Student: The target is the Selenomonadaceae UPF0122 protein HMPREF1992_00058: MERLYYLARLYDLYGGLLTGKQRECLRLHIAEDFSLAEIGEELDITRQAAHDNIRRAERALTEMEETLGLLARQQTQEHALAAVCAELRALREPIACADVRRIADELEQYTAQDDTKEVGE

The starting minibinder is: SLLELARRRFSPGEKVTLESLIALVREYLGEEPSPRLIEALRRHLELVSSVLGMKDASPAERAERIVKMAEYLVREYGAEEAEEEAEENN

Modelled complex:
């Protein structure tokens, strides 16, 4: 996976946990493609401060993923859903009810609104 | 460490709530966590509860990961606040 794309995925997931300076510096860097000089001008900080905040933000995102692993789990879910979509697209007429039931069962494991989810936790 | 303190304060398998996490951090710091840190702790717990990936971790594993992340947030927000204080006093 390309490093900049990977950081953008981590930022989308964990960005709310970054400190304000870390979040703004990294956002400008990855989402707006600002240079360090442009970040410094935008946020009224030095180029060195912008660089340090970006490095710290990248380290922070990496540490968060090492601790929680939420991106890896999200990617596993995305891959599994893509596989289900491929099965649906491969169905041929006549469509067997057993195939539809199997695919529906596979989809059930990805519902966030399961009535039993997190009850009693 | 915050994790060592958590092991003394939480029973094995006890669910970590926002109030219990804030209380743990308060004890660890010896002072009230800043509003920014409290908000970060709140967002942390919301994120963990919203992603399906934590659903199949044991309660003890979940608590440990929650506390490890909280320790990281305490460090990062403390460093930023110290930098802001130094800048104000320049």
């Amino acid at each position: 996976m390309e490093r900049l794309y990977y950081l953008a995925r981590l930022y989308d997931l964990y960005g709310g946990l970054l400190t304000g300076k870390q979040r703004e510096c990294l956002r400008l860097h990855i989402a707006e493609d600002f240079s360090l000089a442009e970040i410094g001008e935008e946020l009224d900080i030095t180029r060195q401060a912008a660089h340090d905040n970006i490095r710290r933000a990248e380290r922070a995102l990496t540490e968060m993923e090492e601790t929680l692993g939420l991106l890896a789990r999200q990617q596993t879910q995305e891959h599994a859903l893509a596989a289900v979509c491929a099965e649906l697209r491969a169905l041929r007429e006549p469509i067997a009810c057993a195939d539809v039931r199997r695919i529906a069962d596979e989809l059930e494991q990805y519902t966030a609104q399961d009535d039993t989810k997190e009850v009693g936790e | 460490s915050l994790l060592e303190l958590a092991r003394r304060r939480f029973s094995p398998g006890e669910k970590v709530t926002l109030e219990s996490l804030i209380a743990l951090v308060r004890e660890y710091l010896g002072e009230e966590p800043s509003p920014r840190l409290i908000e970060a702790l709140r967002r942390h717990l919301e994120l963990v509860s919203s992603v399906l990936g934590m659903k199949d971790a044991s309660p003890a594993e979940r608590a440990e990961r929650i506390v490890k992340m909280a320790e990281y947030l305490v460090r990062e927000y403390g460093a930023e606040e110290a930098e802001e204080e130094a800048e104000e006093n320049n």

Tutor: All structures and binding changes here are computational predictions, not experimental observations.

Student: The first round is G53->E. This binder loop glycine hydrogen-bonds through its backbone to target R73. Would the complex be more or less stable?

Tutor: Less stable, by prediction, so the start remains the incumbent, our best design so far. The variant cannot be placed reliably on the target. Glutamate might seem a natural partner for arginine, but the loop may need glycine's backbone freedom.

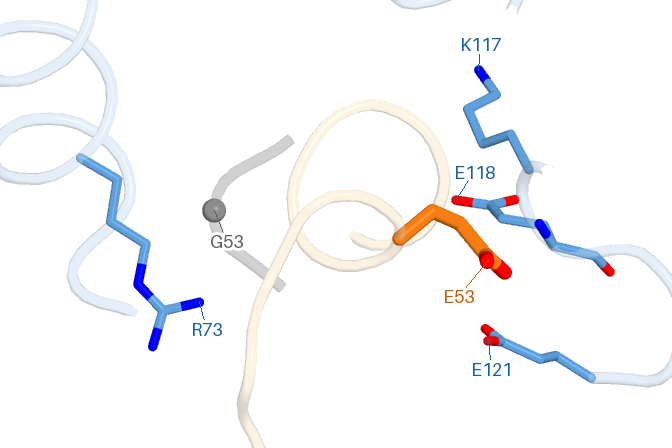
G53->E is overlaid on the incumbent's pose near target R73, K117, E118 and E121, with the old residue gray, the new one orange and the target's blue. Each close-up shows one of several predicted models, with close polar atoms joined by dashes; the text counts only contacts that most of the models share.

Student: R62->K changes a helix 4 residue with no steady target contact. Is binding up, down or flat?

Tutor: Predicted binding is down. Lysine finds no partner either, and binder V48 loses contact with target L68. Any effect is probably indirect.

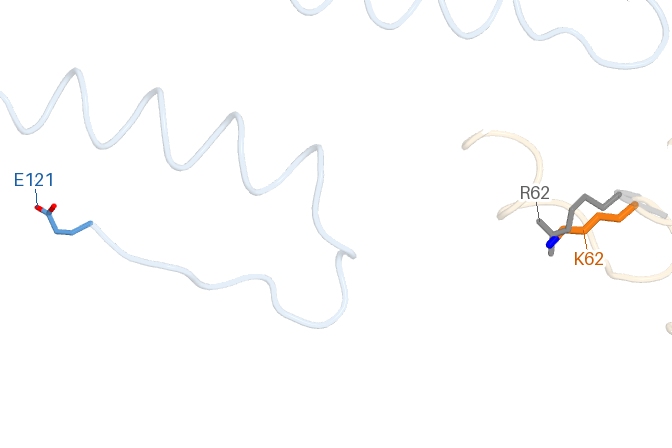
R62->K is shown with target E121.

Student: Binder L18, in helix 2, lies away from the target. Should L18->V go into affinity maturation?

Tutor: It is optional, as modelled binding seems unaffected, and the incumbent stays. Valine also sits outside the interface, where the smaller hydrophobe appears tolerated.

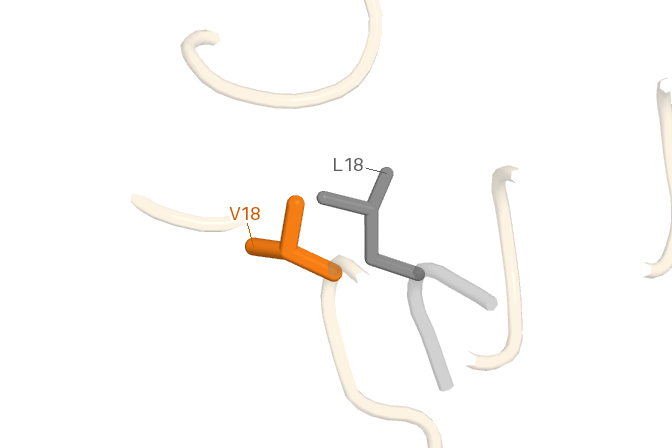
L18->V is shown with no target residue near enough to draw.

Student: Binder L73, in helix 4, just brushes target L17 and M64. Is L73->K likely to make the binder stickier?

Tutor: No, it is predicted to be far less sticky, and no trustworthy bound arrangement emerges. Placing a charge beside those hydrophobic residues is probably costly.

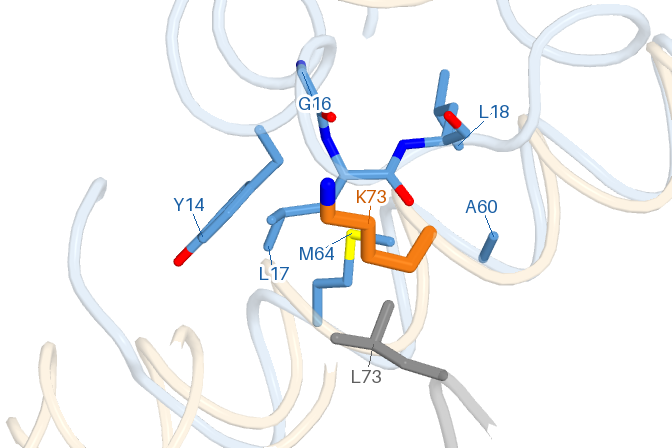
L73->K is overlaid on the incumbent's pose among target Y14, L17, L18, A60 and M64.

Student: Binder K68, also in helix 4, grazes target T67. True or false: the K68->E variant binds less tightly than the incumbent.

Tutor: True, far less tightly in the prediction, and its placement is uncertain. That light contact hardly explains so large a loss. Reversing the charge may upset the electrostatics of an already glutamate-rich helix.

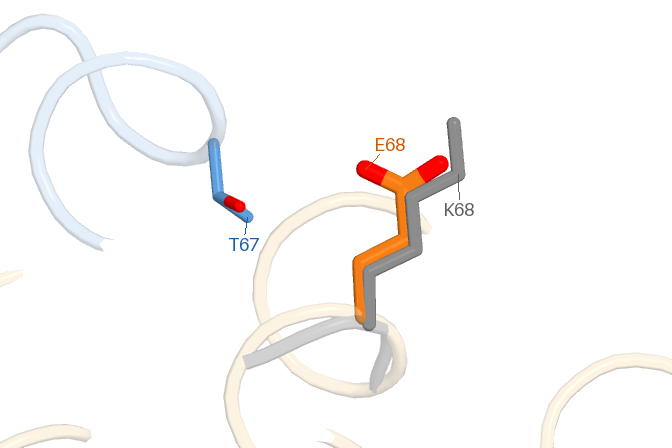
K68->E is overlaid on the incumbent's pose beside target T67.

Student: Binder V51, in the loop after helix 3, rests against target L70. What does V51->P do to the stability of the complex?

Tutor: The computed complex is more stable, making this the new incumbent. Proline only skims target D114, while binder L52 gains contact with target Q74 and binder L47 loses target L13. Proline restricts the backbone, so it may hold the loop in a shape that suits its neighbors.

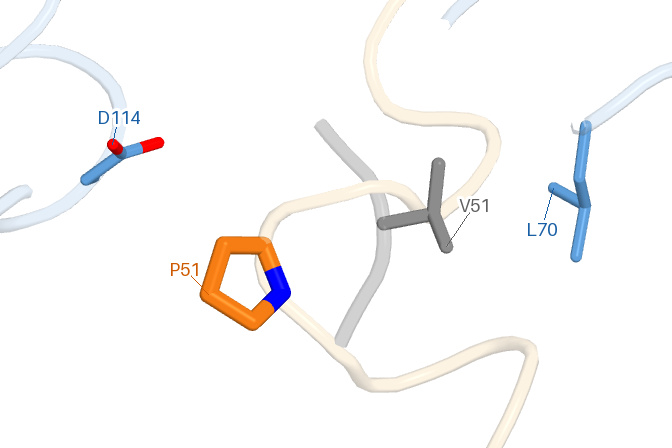
V51->P is shown with target L70 and D114.

Student: With P51 in place, L73->V changes the leucine lying lightly against target L17 and M64. Up, down or flat?

Tutor: Sharply down, by prediction. Valine makes no lasting contact, and the binder shifts. Its R75 gains a salt bridge to target E63, and its Y77 meets target L18, but Y77 loses its hydrogen bond to the target's L17 backbone, and binder H44 leaves target L68. Taken with the lysine result, this suggests the site needs both leucine's reach and its nonpolar character.

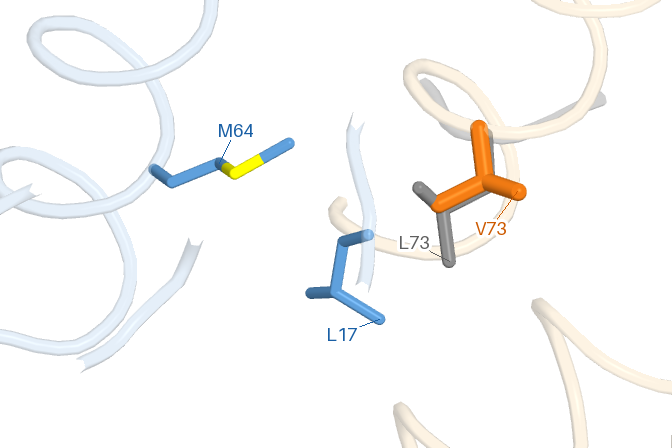
L73->V is shown with target L17 and M64.

Student: Binder R43, in helix 3, lies against target G16 and hydrogen-bonds to its backbone, close to the like charge of target R23. Is R43->Y worth carrying forward?

Tutor: No, it seems to undermine predicted binding. Tyrosine bonds to the backbone of target L13 instead and touches target G16 and L17, while binder L73 also settles against L17. Arginine's original hydrogen bond may be worth more than the added packing and the relief from repulsion.

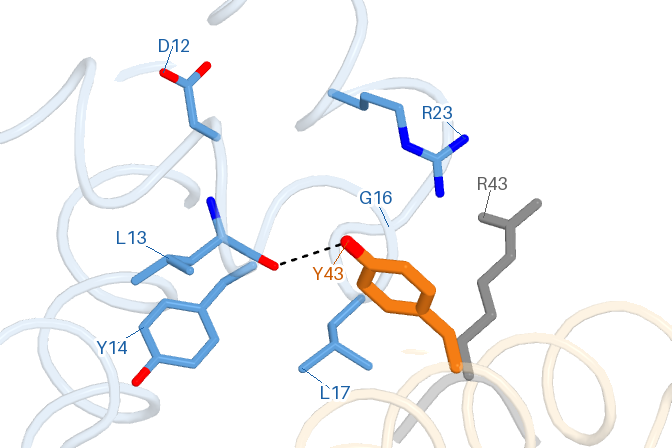
R43->Y is shown with target L13, G16, L17 and R23.

Student: Binder loop residue K55 leans on target E118. Would K55->V make the binder stickier?

Tutor: No, binding is expected to be about unchanged, so lysine stays. Valine scarcely reaches target R73, and the salt bridge from binder E87 to target K21 disappears. Neither former contact seems decisive.

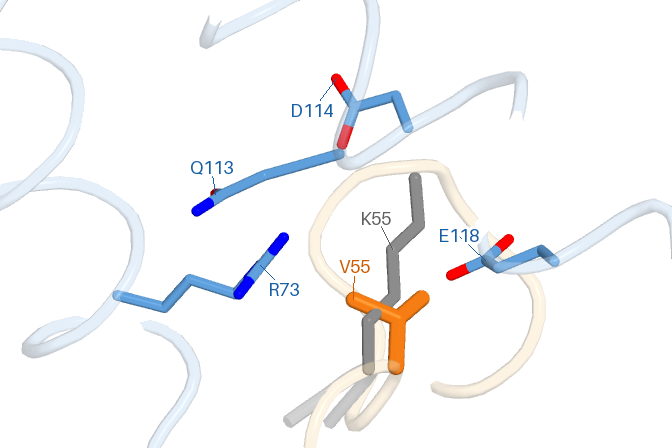
K55->V is shown with target R73, Q113, D114 and E118.

Student: E87->D shortens the helix 4 residue making that bridge to target K21. True or false: this variant binds less tightly.

Tutor: False; computed binding is roughly equal, and the incumbent stands. Aspartate only brushes K21, again suggesting that this bridge contributes little.

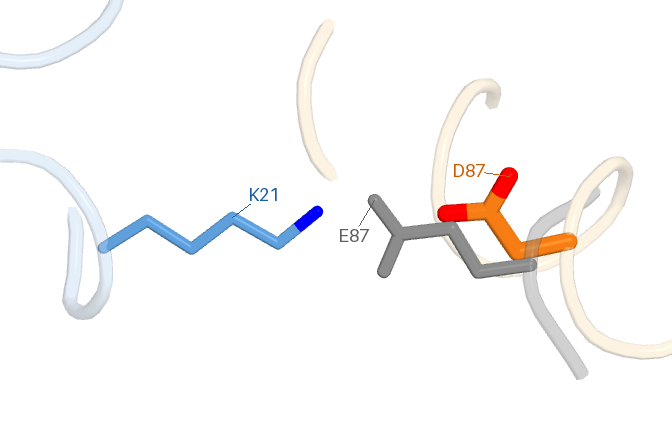
E87->D is shown with target K21.

Student: Binder Y77, in helix 4, hydrogen-bonds to the backbone of target L17 and L18 and rests on T19. Is the complex more or less stable with Y77->Q?

Tutor: Far less stable, in the prediction. Glutamine keeps only a faint contact with target T19, and a new salt bridge from binder E83 to target R56 does not compensate. The rigid ring probably supplies packing while delivering its hydroxyl to the backbone, which the shorter, flexible glutamine cannot match.

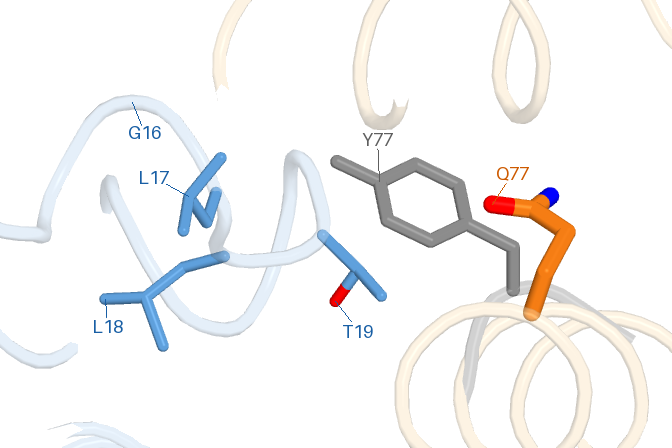
Y77->Q is shown with target G16, L17, L18 and T19.

Student: Its neighbor E76 hydrogen-bonds to target Q22 and forms a salt bridge with target R56. Which way does binding go after E76->T?

Tutor: Predicted binding falls steeply. Threonine merely grazes target T19 and Q22, although binder Y72 gains contact with target M64 and binder E83 pairs with R56. A short, neutral side chain apparently cannot replace glutamate's reach and charge.

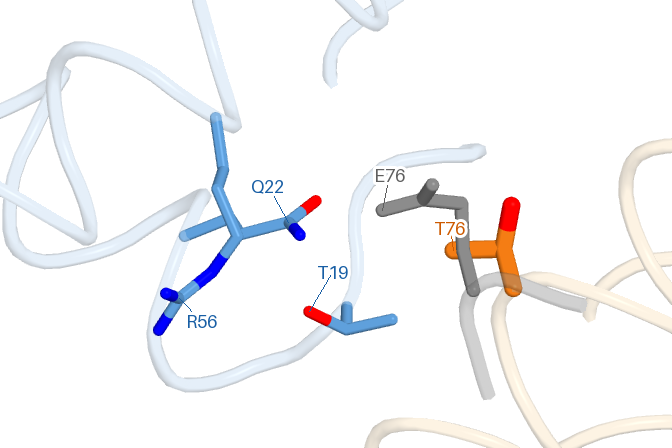
E76->T is shown with target T19, Q22 and R56.

Student: Binder L45, in helix 3, has no regular partner on the target. Does L45->F belong in affinity maturation?

Tutor: It is optional; predicted binding is about the same, so leucine stays. Phenylalanine does not engage the target either, and its bulk seems tolerated.

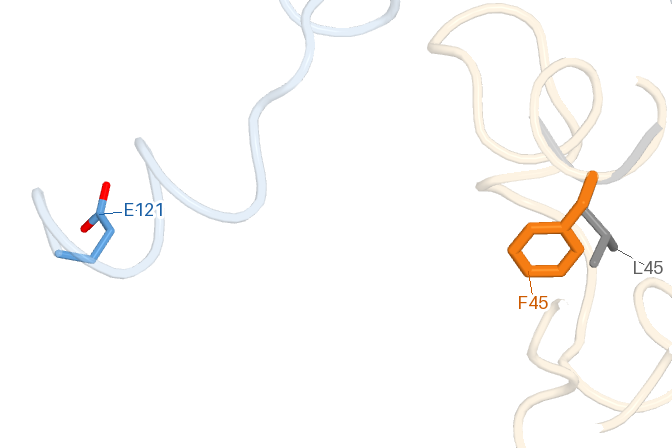
L45->F is shown with target E121.

Student: Binder I66, in helix 4, also lacks a steady target contact. Is I66->S likely to be stickier?

Tutor: No, it is modelled as less sticky. Serine stays off the target, and the contact gained between binder Y72 and target M64 does not explain the decline. A small polar residue may weaken the binder's own hydrophobic packing.

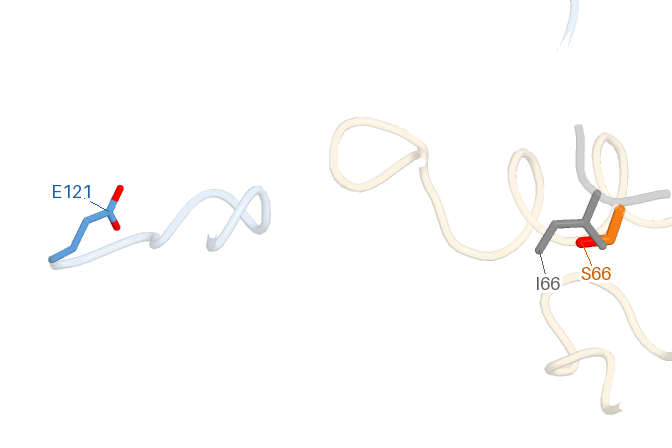
I66->S is shown with target E121.

Student: Binder M69, in helix 4, nestles against target M64, T67 and L68. True or false: M69->V loosens binding.

Tutor: False; it is predicted to bind more tightly, and V69 joins P51 in the incumbent. Valine keeps target T67 and L68 but gives up M64. Meanwhile binder H44 and L73 gain packing against target L17, and binder K68 against T67. The compact side chain may let the surrounding surfaces fit more closely.

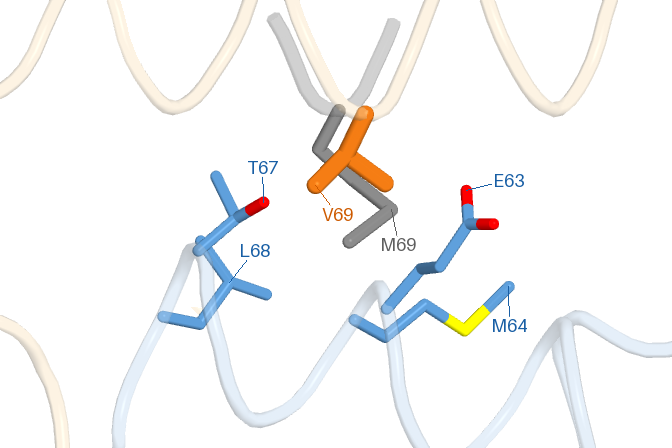
M69->V is shown with target E63, M64, T67 and L68.

Student: One turn along, binder Y72 contacts target A60 and E63 and hydrogen-bonds to the A60 backbone. Would Y72->V make the complex more or less stable?

Tutor: More stable, as computed, so this mutation is kept too. Valine retains both packing partners without the hydrogen bond, and binder V69 now reaches target M64. There are apparent costs: binder R75 nears the like charges of target R56 and R59, binder R43 and H44 lose packing against target G16 and L68 respectively, and binder E80 loses its hydrogen bond to target T19. A snugger fit between the helices may outweigh them.

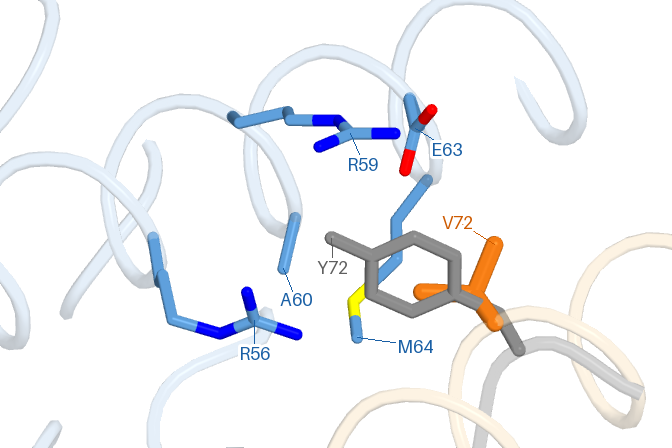
Y72->V is shown with target R56, R59, A60, E63 and M64.

Student: Binder A79, in helix 4, makes glancing contact with target R56. After A79->Q, is binding up, down or flat?

Tutor: Flat, by prediction, so alanine stays. Glutamine lies more fully against R56, but the cost of ordering a flexible side chain may cancel the benefit.

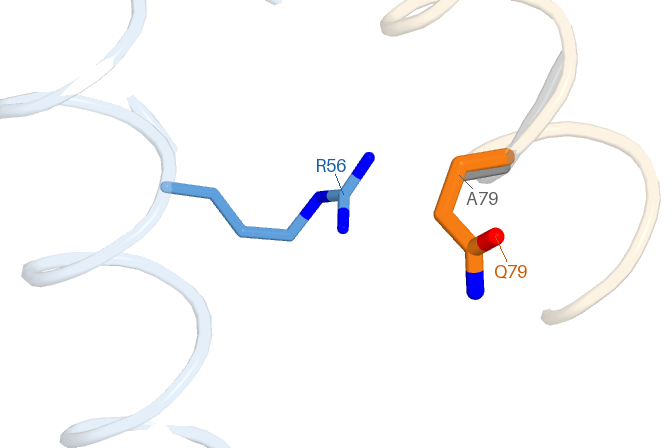
A79->Q is shown with target R56.

Student: Which design ranks best overall?

Tutor: The one carrying V51->P, M69->V and Y72->V. It is predicted to bind far better than the start, with a confidently modelled interface: SLLELARRRFSPGEKVTLESLIALVREYLGEEPSPRLIEALRRHLELVSSPLGMKDASPAERAERIVKVAEVLVREYGAEEAEEEAEENN

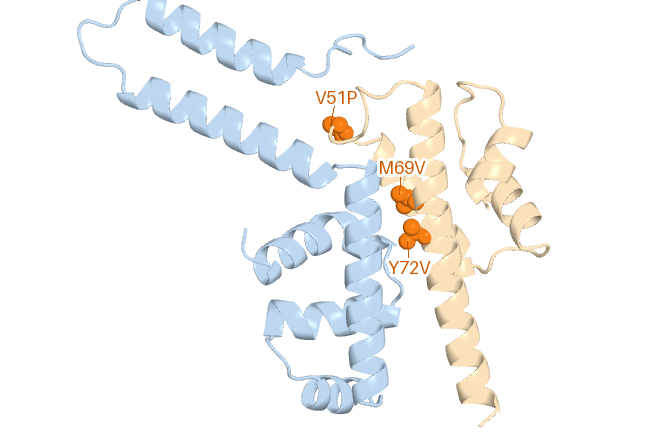
The final complex is shown with the target pale blue, the binder pale orange and the side chains that differ from the start as orange spheres.

Student: What does this target want from a binder?

Tutor: The predictions favor compact hydrophobic side chains at binder positions 69 and 72, facing the target helix from A60 to L68, and leucine at 73, against target L17. Beside them they favor polar anchors: binder E76 for target Q22 and R56, binder Y77 for the target's L17 and L18 backbone, and binder R43 for its G16 backbone. In the binder's loop they prefer proline at 51 and glycine at 53, flanking L52, which meets target L70, R73 and Q74. Binder H44, L47 and V48 add packing, though no mutation tests them.

They argue against lysine or valine at binder position 73, glutamate at 68, and replacing the polar anchors with side chains that give up those bonds. They also favor keeping binder R62 and I66 despite their lack of steady target contacts. Binder positions 18, 45, 55, 79 and 87 appear tolerant of the mutations tried.